The target is the Inhibitor I9 domain-containing protein from leotiomyceta, possibly a single domain of it: MPSYIVTCKQGATDEQVNSAKEHAKSQGGTITHEYNLIKGFAVKFDDDAIIALEAHEHVESVEADGEMRIQ

The starting antibody Fv, numbered sequentially along each chain: VH: EVQLVQSGAEVKKPGESLKISCKGSGYSFTKVIIGWVRQMPGKGLEWMGIILPSKSRTRYSPSFQGQVTISADKSITTAYLQWSSLKASDTAMYYCARNVYNDDGYTTDLWGQGTLVTVSS VL: DIVMTQTPLSSPVTLGQPASISCRSSQSVELYNDIHALSWLQQRPGQPPRLLIYEGSNRFSGVPDRFSGSGAGTDFTLKISRVEAEDVGVYYCMQTFGKVYTFGGGTKVEIK

Predicted complex (target, then binder):
């Protein structure tokens, strides 16, 4: 199952970040990390299910978690 | 004015191809998911699949995977539903619908007027 | 797939009387914090569907207050407090919780 880094918009509240995480879980995703310094999380997620996060109003970006990571 | 306008009714024969369209206006196309829904004569609604036009990313109902192609052209704010070889059982009304994710969750808040497809020999 | 079961299949009602439509899902459609991925749609004769209720209980903009939604988890109800002639049509519940979206089989509301 591919891994992704989900970054929420800078103005997102903690509740809006939680909304994105819970929606990812409802679509079969597994949260693998939650970031303290940025508003975001890492998730293992099916490629055909990622569309729900990409369309989420408070999500800025969804990027595949490659070998190189930038924080 | 916010609306989805679908292409006109189609009368086809089995084995022919078809591509119908759903043009959006009055809103941003970047975070909007367009879904396609089939309604067979006298029957209920069936979800066929969705597309996020900004990423050209699709997700199909298993019942329709490999049976139809959903695509979009974001430059003209238009989504498409396409068959390579129509069957008589494809006779139905086809709706497109806008799906948005906001603070209130995921909603299907706007529907096209429908495109009637009749496939008969 | 999440199966949505609607009852009744047909609901003939006298003008001005209430109608109640049930929708049951084969599994919970709760996202979080009592937010349910459950909508109610109305399809008038010859028209496309339109949104009435989203998230189980929230009335969409422009929908008359005689329409109300309630329920949680797997059991949801749409109520029309006093049926009017314009309410004739077929009503569907729809879930968007899972990867595959599904509808109830529909409930026809008609004036008797």
């Amino acid at each position: 199952m591919p891994s992704y880094i989900v970054t929420c918009k800078q103005g997102a509240t903690d509740e809006q970040v939680n909304s994105a995480k819970e929606h990812a879980k409802s679509q079969g995703g597994t949260i693998t990390h939650e970031y303290n310094l940025i508003k975001g999380f890492a998730v293992k997620f099916d490629d055909d299910a990622i569309i729900a996060l990409e369309a989420h109003e408070h999500v800025e970006s969804v990027e595949a978690d490659g070998e190189m990571r930038i924080q | 004015e916010v609306q989805l306008v679908q292409s006109g009714a189609e009368v086809k024969k089995p084995g022919e191809s078809l591509k119908i369209s759903c043009k959006g206006s009055g809103y941003s196309f970047t975070k909007v998911i367009i879904g396609w829904v089939r309604q067979m004569p006298g029957k209920g609604l069936e979800w066929m699949g969705i597309i996020l036009p900004s990423k050209s990313r699709t997700r199909y109902s298993p019942s329709f995977q490999g049976q139809v192609t959903i695509s979009a052209d974001k430059s003209i704010t238009t989504a498409y539903l396409q068959w390579s070889s129509l069957k008589a059982s494809d006779t139905a009304m086809y709706y497109c619908a806008r799906n948005v994710y906001n603070d209130d969750g995921y909603t299907t808040d706007l529907w096209g007027q429908g495109t009637l497809v009749t496939v008969s020999s | 797939d999440i199966v949505m079961t609607q009852t009744p299949l047909s609901s003939p009602v006298t003008l001005g009387q209430p109608a109640s439509i049930s929708c049951r899902s084969s599994q919970s459609v709760e996202l979080y914090n009592d937010i349910h991925a459950l909508s109610w749609l109305q399809q008038r004769p010859g028209q496309p569907p339109r949104l009435l209720i989203y998230e189980g209980s929230n009335r969409f903009s422009g929908v008359p207050d005689r329409f109300s939604g309630s329920g949680a988890g797997t059991d949801f109800t749409l109520k029309i407090s006093r049926v009017e002639a314009e309410d004739v049509g077929v009503y569907y519940c729809m879930q968007t919780f899972g990867k595959v979206y599904t509808f109830g089989g529909g409930t026809k509301v008609e004036i008797k």

All structures and binding outcomes here are computed predictions, not measurements.

## Step 1: heavy-chain R57->L

Heavy-chain R57, in CDR-H2, lies against target I50, I51 and E54 and forms a salt bridge with E54. The binder carrying leucine here is predicted to underperform the current lead, the starting design, in binding the target. The variant has no reliable pose, but leucine cannot pair with a carboxylate, which may explain the loss.

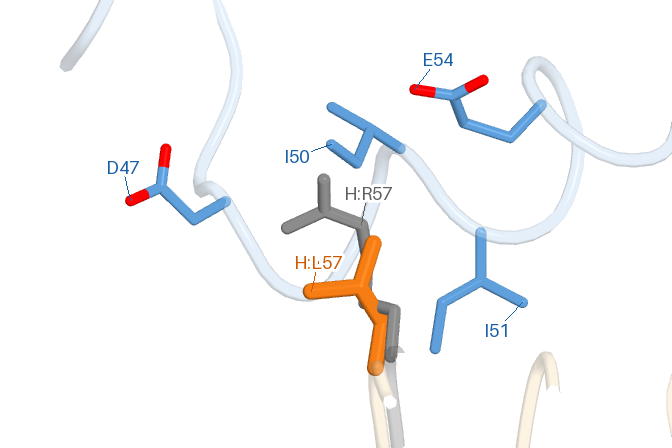
Heavy-chain R57->L near target I50, I51 and E54, with the old side chain gray, the new one orange and target residues blue. Each close-up shows one of several predicted models, with close polar atoms joined by dashes; the text goes by what most predictions agree on, which may be fewer bonds.

## Step 2: heavy-chain Y101->Q

Heavy-chain Y101, in CDR-H3, rests on target H23 and H56, hydrogen-bonds to H23 and pairs backbone to backbone with E57. After the substitution, the modelled interface is plausibly as stable as before, and the lead is unchanged. Glutamine can also hydrogen-bond, but without a dependable pose the tolerance goes unexplained.

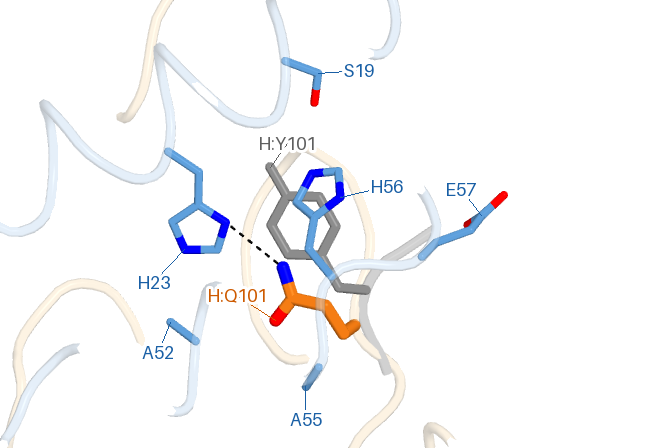
Heavy-chain Y101->Q near target H23, H56 and E57.

## Step 3: heavy-chain L52->T

Heavy-chain L52, in CDR-H2, contacts the helical target residues I51 and E54. With threonine, the predicted outcome for target engagement is a loss. The new contacts are uncertain, though a shorter, more polar side chain probably covers target I51 less well.

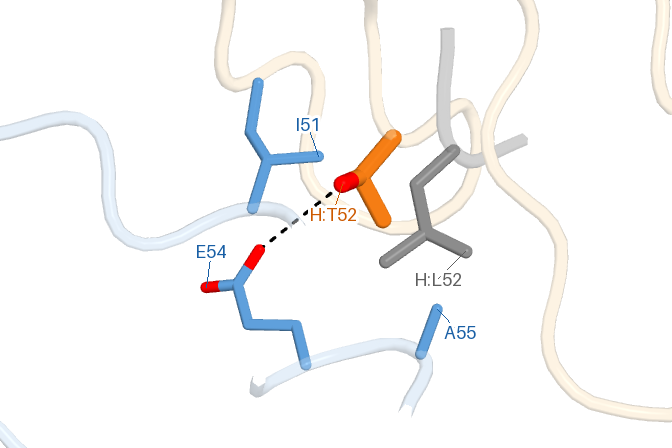
Heavy-chain L52->T near target I51, E54 and A55.

## Step 4: heavy-chain R57->Q

Glutamine replaces the arginine that lies along target I50 and I51 and pairs with E54. This binder is expected to bind less well than the current lead. No trustworthy pose emerges, but the result suggests that a neutral polar group cannot replace arginine's charge and reach.

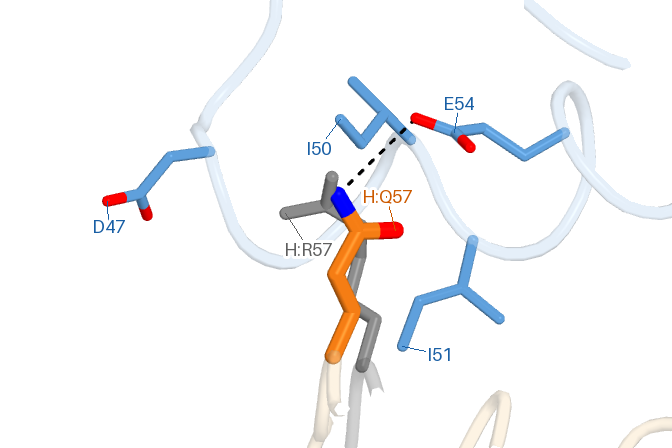
Heavy-chain R57->Q near target I50, I51 and E54.

## Step 5: heavy-chain R57->W + light-chain N33->D

Heavy-chain R57 holds the salt bridge to target E54, while light-chain N33, in CDR-L1, only grazes target E15. The modelled interface after both substitutions is plausibly less stable. The variant cannot be placed with confidence. Losing the salt bridge is a likely cost, although neither substitution is tested alone.

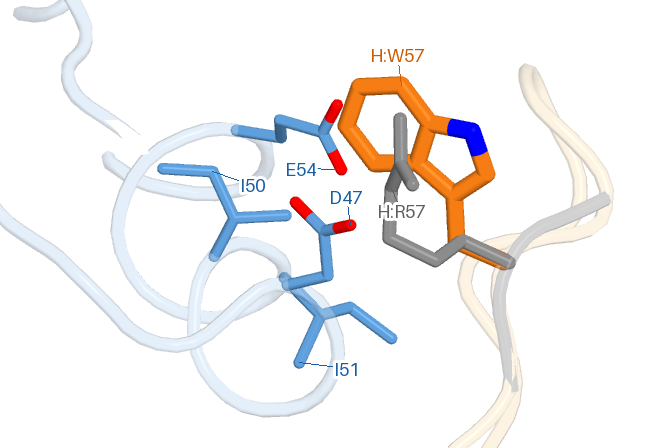
Heavy-chain R57->W, overlaid on the earlier design's pose, near target I50, I51 and E54.

## Step 6: heavy-chain K55->V + light-chain K99->M

Heavy-chain K55, in CDR-H2, just brushes target E54. Light-chain K99, in CDR-L3, contacts target Q27 and A49 and forms a salt bridge with D46. The predicted outcome for engagement is an improvement, and both substitutions enter the current lead.

Heavy-chain V55 remains peripheral, while light-chain M99 settles against target I51 and A52. Heavy-chain R59 trades its hydrogen bond to target Q27 for contact with A49, among other shifts. Covering the nonpolar patch with methionine may outweigh the lost salt bridge, but this step cannot separate the two substitutions.

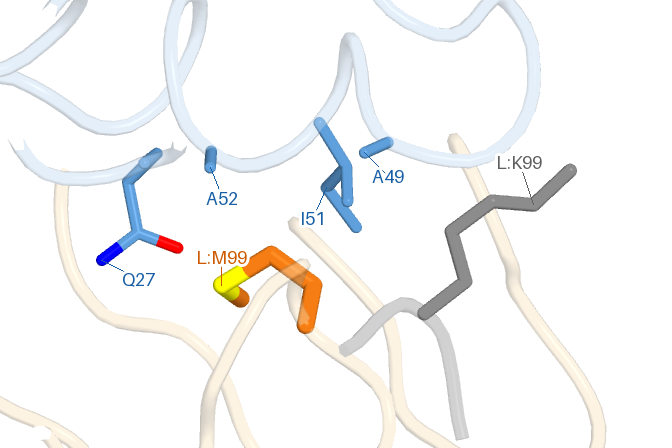
Light-chain K99->M, with the earlier binder overlaid on the variant's pose, near target Q27, A49, I51 and A52.

## Step 7: light-chain G98->Q

Light-chain G98, in CDR-L3, makes only glancing contact with target Q27 and A49. The binder carrying glutamine is predicted to match the current lead in binding, so glycine stays. The glutamine lies against target Q27 and adds hydrogen bonds to it, perhaps gaining no more than it costs to displace water and order a flexible side chain.

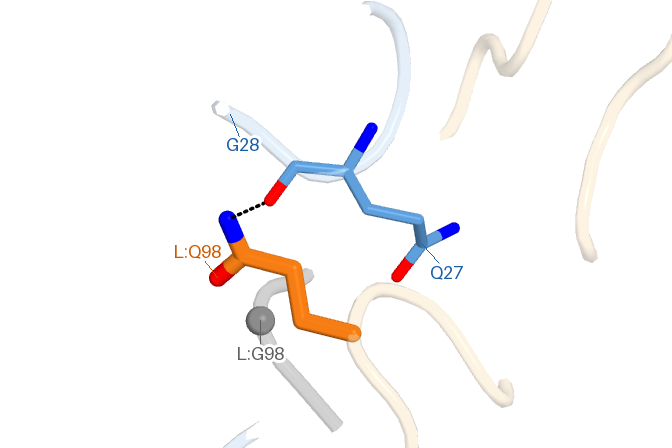
Light-chain G98->Q near target Q27 and G28.

## Step 8: heavy-chain R57->V + heavy-chain D103->A

Heavy-chain R57 pairs with target E54. Heavy-chain D103, in CDR-H3, hydrogen-bonds to target S19 and H58 but sits near the like charge of E57. The modelled interface after these substitutions is plausibly far less stable. No reliable pose results. Removing both sets of polar interactions probably outweighs any relief from repulsion, with each one's share unknown.

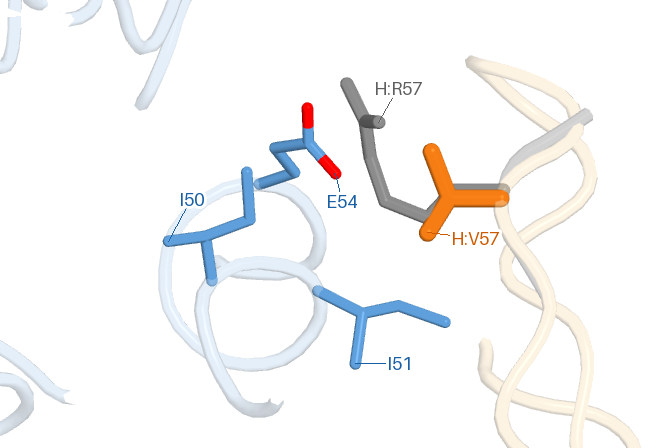
Heavy-chain R57->V, overlaid on the earlier design's pose, near target I50, I51 and E54.

## Step 9: heavy-chain I33->L

Heavy-chain I33, in CDR-H1, sits against target I51 and A55. The computed effect of leucine on engagement is an improvement, and it joins the current lead.

Leucine touches the same residues, so its different branching may simply fit this nonpolar surface better. Elsewhere, light-chain Y32 and F97 gain hydrogen bonds to target S19 and Q27 respectively, while heavy-chain I50 loses contact with target I51.

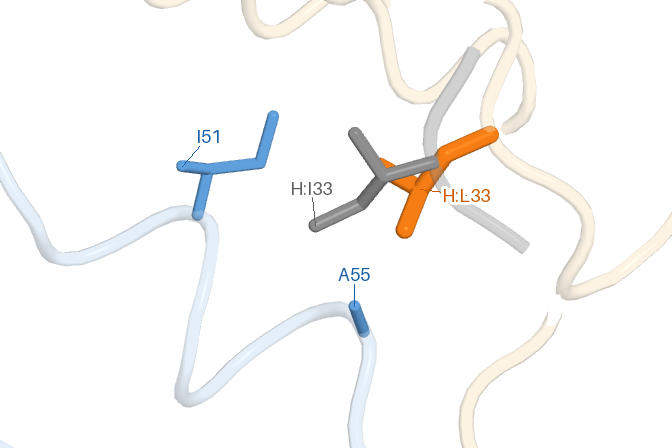
Heavy-chain I33->L near target I51 and A55.

## Step 10: heavy-chain V55->K

Heavy-chain V55, which scarcely reaches target E54, reverts to lysine. The modelled interface is plausibly as stable as before, and valine is retained. Lysine now lies against target E54 without evident benefit. This indifference suggests that light-chain M99 supplies most of the gain in step 6.

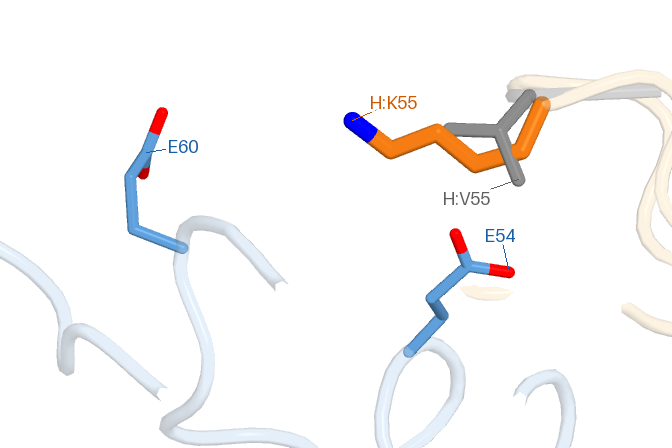
Heavy-chain V55->K near target E54 and E60.

## Step 11: heavy-chain Y106->L

Heavy-chain Y106, in CDR-H3, rests on target H23 and hydrogen-bonds to it. With leucine, the predicted outcome for engagement is an improvement, and this variant becomes the current lead.

Leucine makes no persistent target contact. Heavy-chain Y101, however, gains a hydrogen bond to target Q27, contact with A55 and a backbone hydrogen bond with E57. The benefit is probably indirect, with removal of one bulky ring letting another seat better.

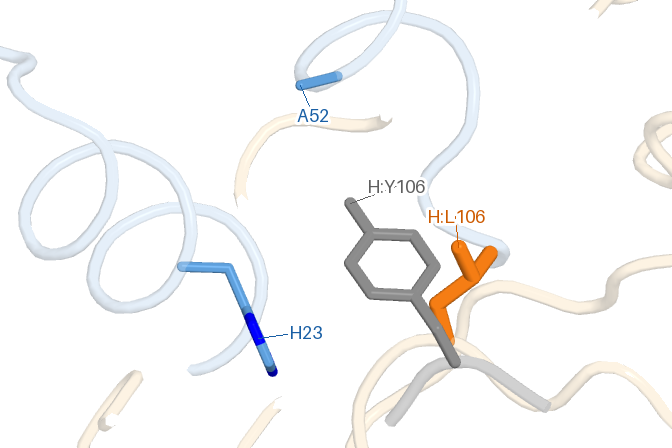
Heavy-chain Y106->L near target H23 and A52.

## Step 12: heavy-chain Y101->F + light-chain Y32->T

Heavy-chain Y101 now hydrogen-bonds to target H23, Q27 and the E57 backbone, and lies against H23, A55 and H56. Light-chain Y32, in CDR-L1, covers target E22 and H23. The binder carrying both substitutions is predicted to bind far less well than the current lead.

Phenylalanine keeps the ring contacts but loses the hydrogen bonds, and threonine has no lasting contact with the target. Both changes plausibly loosen the hold around target H23.

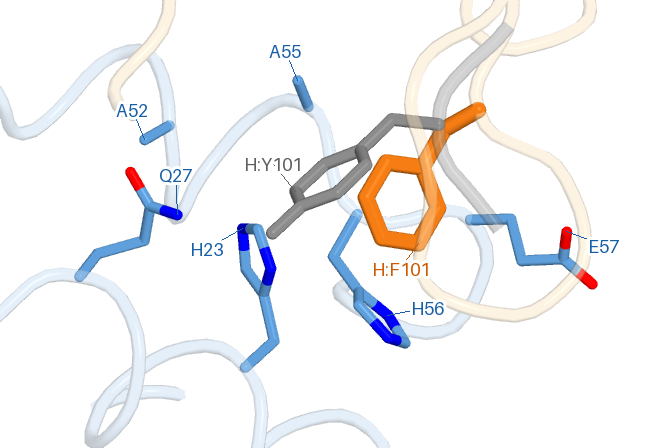
Heavy-chain Y101->F near target H23, Q27, A55, H56 and E57.

## Step 13: heavy-chain R57->N

Heavy-chain R57 still spans target I50, I51 and E54, with its salt bridge intact. With asparagine, the modelled interface is plausibly much less stable. The pose is unresolved, but a short, neutral side chain probably sacrifices both the charge pairing and the contact with the isoleucines.

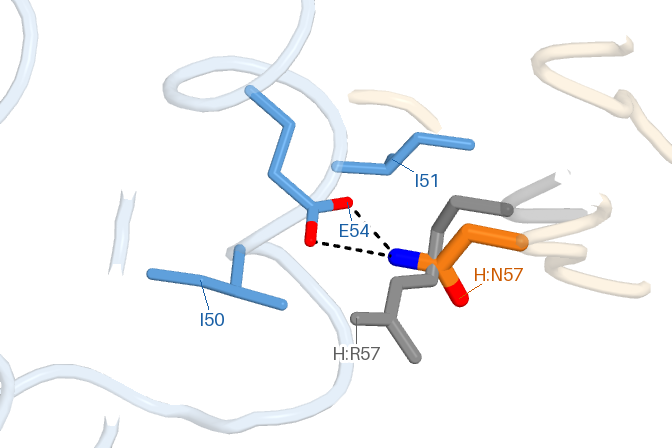
Heavy-chain R57->N near target I50, I51 and E54.

## Step 14: heavy-chain G105->F + light-chain Y32->R

Heavy-chain G105, in CDR-H3, only skims target H23, while light-chain Y32 rests on target E22 and H23. The predicted outcome for engagement is a large loss.

Neither new residue holds a steady target contact, even though arginine might have paired with target E22. Heavy-chain L33 loses contact with target A55, and heavy-chain R59 with target A49 and I51. This suggests a wider shift, which either substitution could cause.

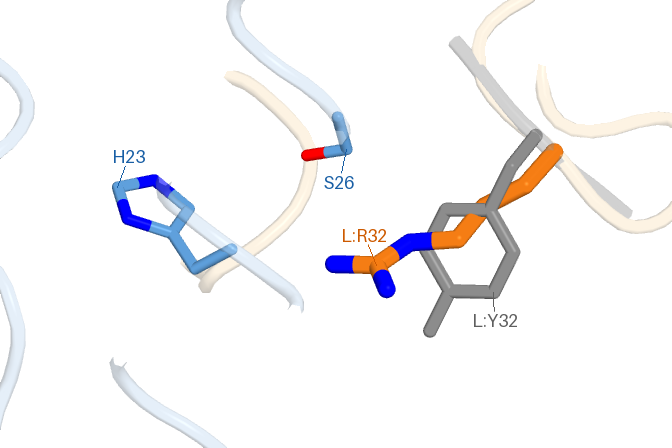
Light-chain Y32->R, with the earlier binder overlaid on the variant's pose, near target H23 and S26.

## Step 15: light-chain L31->R

Light-chain L31, in CDR-L1, lies against target H23 and Q27 and makes a backbone hydrogen bond to S26. The binder carrying arginine is expected to underperform the current lead in binding. Arginine finds no stable partner, and heavy-chain Y101 loses its hydrogen bond to target Q27. A compact nonpolar side chain seems to suit this helix face better than a long, charged one.

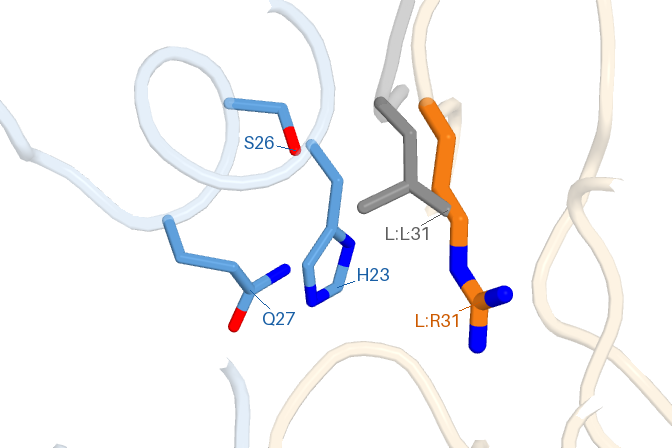
Light-chain L31->R near target H23, S26 and Q27.

## Step 16: heavy-chain Y101->H

Histidine replaces the tyrosine that hydrogen-bonds to target H23, Q27 and the E57 backbone. The modelled interface is plausibly far less stable. Histidine keeps the bond to target H23 and the ring contacts, but loses the bonds to Q27 and E57. It may be too short to connect both sides of the site.

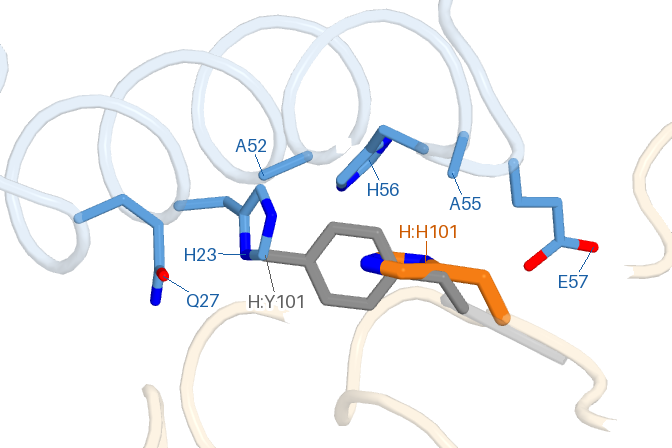
Heavy-chain Y101->H near target H23, Q27, H56 and E57.

## Step 17: heavy-chain Y101->F

This substitution removes only the hydroxyl that bonds to target H23 and Q27. The predicted outcome for engagement is a loss.

The ring still meets target H23, A55 and H56, but the residue's hydrogen bonds disappear, and heavy-chain N102 and D103 also lose contacts. The hydroxyl therefore appears to matter in this lead. The steeper drop in step 12 suggests that light-chain Y32->T carries its own cost.

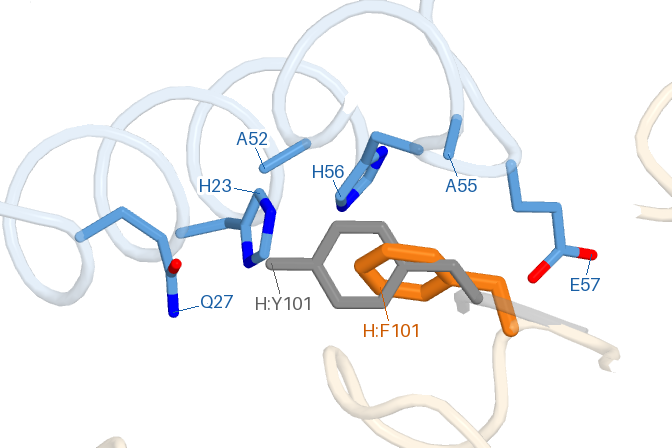
Heavy-chain Y101->F near target H23, Q27, A55 and H56.

## Step 18: heavy-chain R59->H + heavy-chain Y101->N

Heavy-chain R59, in CDR-H2, hydrogen-bonds to the target D48 backbone and lies along A49 and I51. Heavy-chain Y101 links target H23 and Q27 with A55, H56 and E57. The binder carrying both substitutions is predicted to fall far below the current lead in binding.

Histidine touches only target D48. Asparagine keeps target H56 and E57 and bonds to the A52 backbone, but loses H23, Q27 and A55. Shorter reach at either position could be responsible.

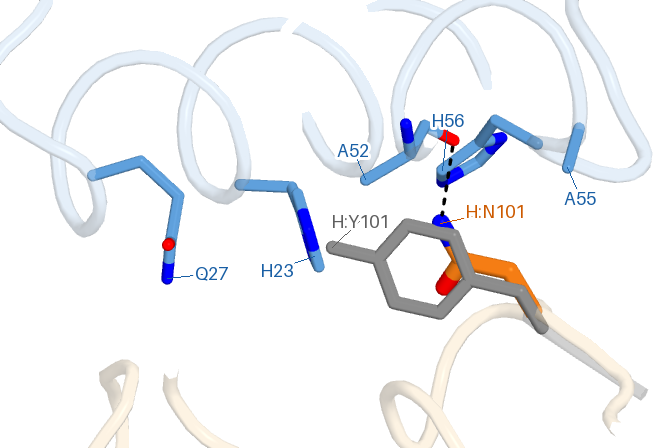
Heavy-chain Y101->N near target H23, Q27, A52 and H56.

## What the predictions favor

The best design is the lead from step 11, carrying heavy-chain I33->L + heavy-chain K55->V + heavy-chain Y106->L + light-chain K99->M. It is predicted to bind far better than the start, with moderate confidence in its modelled interface.

Its sequence: VH: EVQLVQSGAEVKKPGESLKISCKGSGYSFTKVLIGWVRQMPGKGLEWMGIILPSVSRTRYSPSFQGQVTISADKSITTAYLQWSSLKASDTAMYYCARNVYNDDGLTTDLWGQGTLVTVSS VL: DIVMTQTPLSSPVTLGQPASISCRSSQSVELYNDIHALSWLQQRPGQPPRLLIYEGSNRFSGVPDRFSGSGAGTDFTLKISRVEAEDVGVYYCMQTFGMVYTFGGGTKVEIK

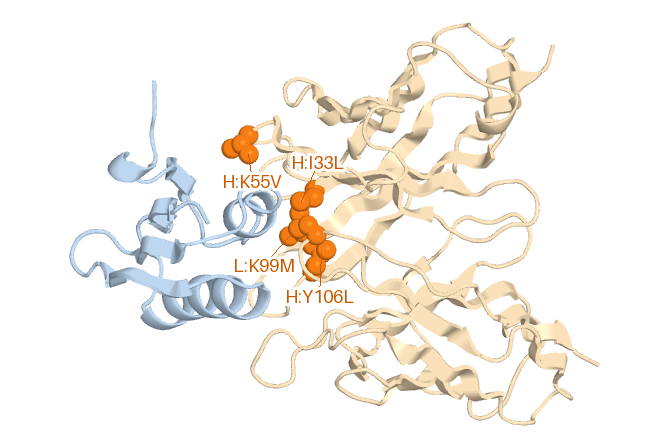
The whole final complex, with the target pale blue, the binder pale orange and side chains that differ from the start as orange spheres.

Over target I51, A52 and A55, the predictions favor nonpolar side chains: leucine at heavy-chain 33 and 52, and methionine at light-chain 99. Beside these they favor arginine at heavy-chain 57, which combines nonpolar contact with a salt bridge to target E54. Every variant replacing it fares worse.

Around target H23 and Q27, they favor tyrosine at heavy-chain 101, supported by light-chain L31 and Y32, with leucine preferred to tyrosine at heavy-chain 106. Glutamine is tolerated at heavy-chain 101 in the starting design, but once the tyrosine also reaches target Q27, even phenylalanine and histidine fall short. Heavy-chain R59 and D103 add hydrogen bonds and look worth keeping, though each is changed only alongside another residue.

Heavy-chain 55 and light-chain 98 tolerate the alternatives tried. The predictions argue against shortening or neutralizing heavy-chain R57, removing the heavy-chain Y101 hydroxyl, and exchanging the leucines at heavy-chain 52 and light-chain 31 for polar or charged residues.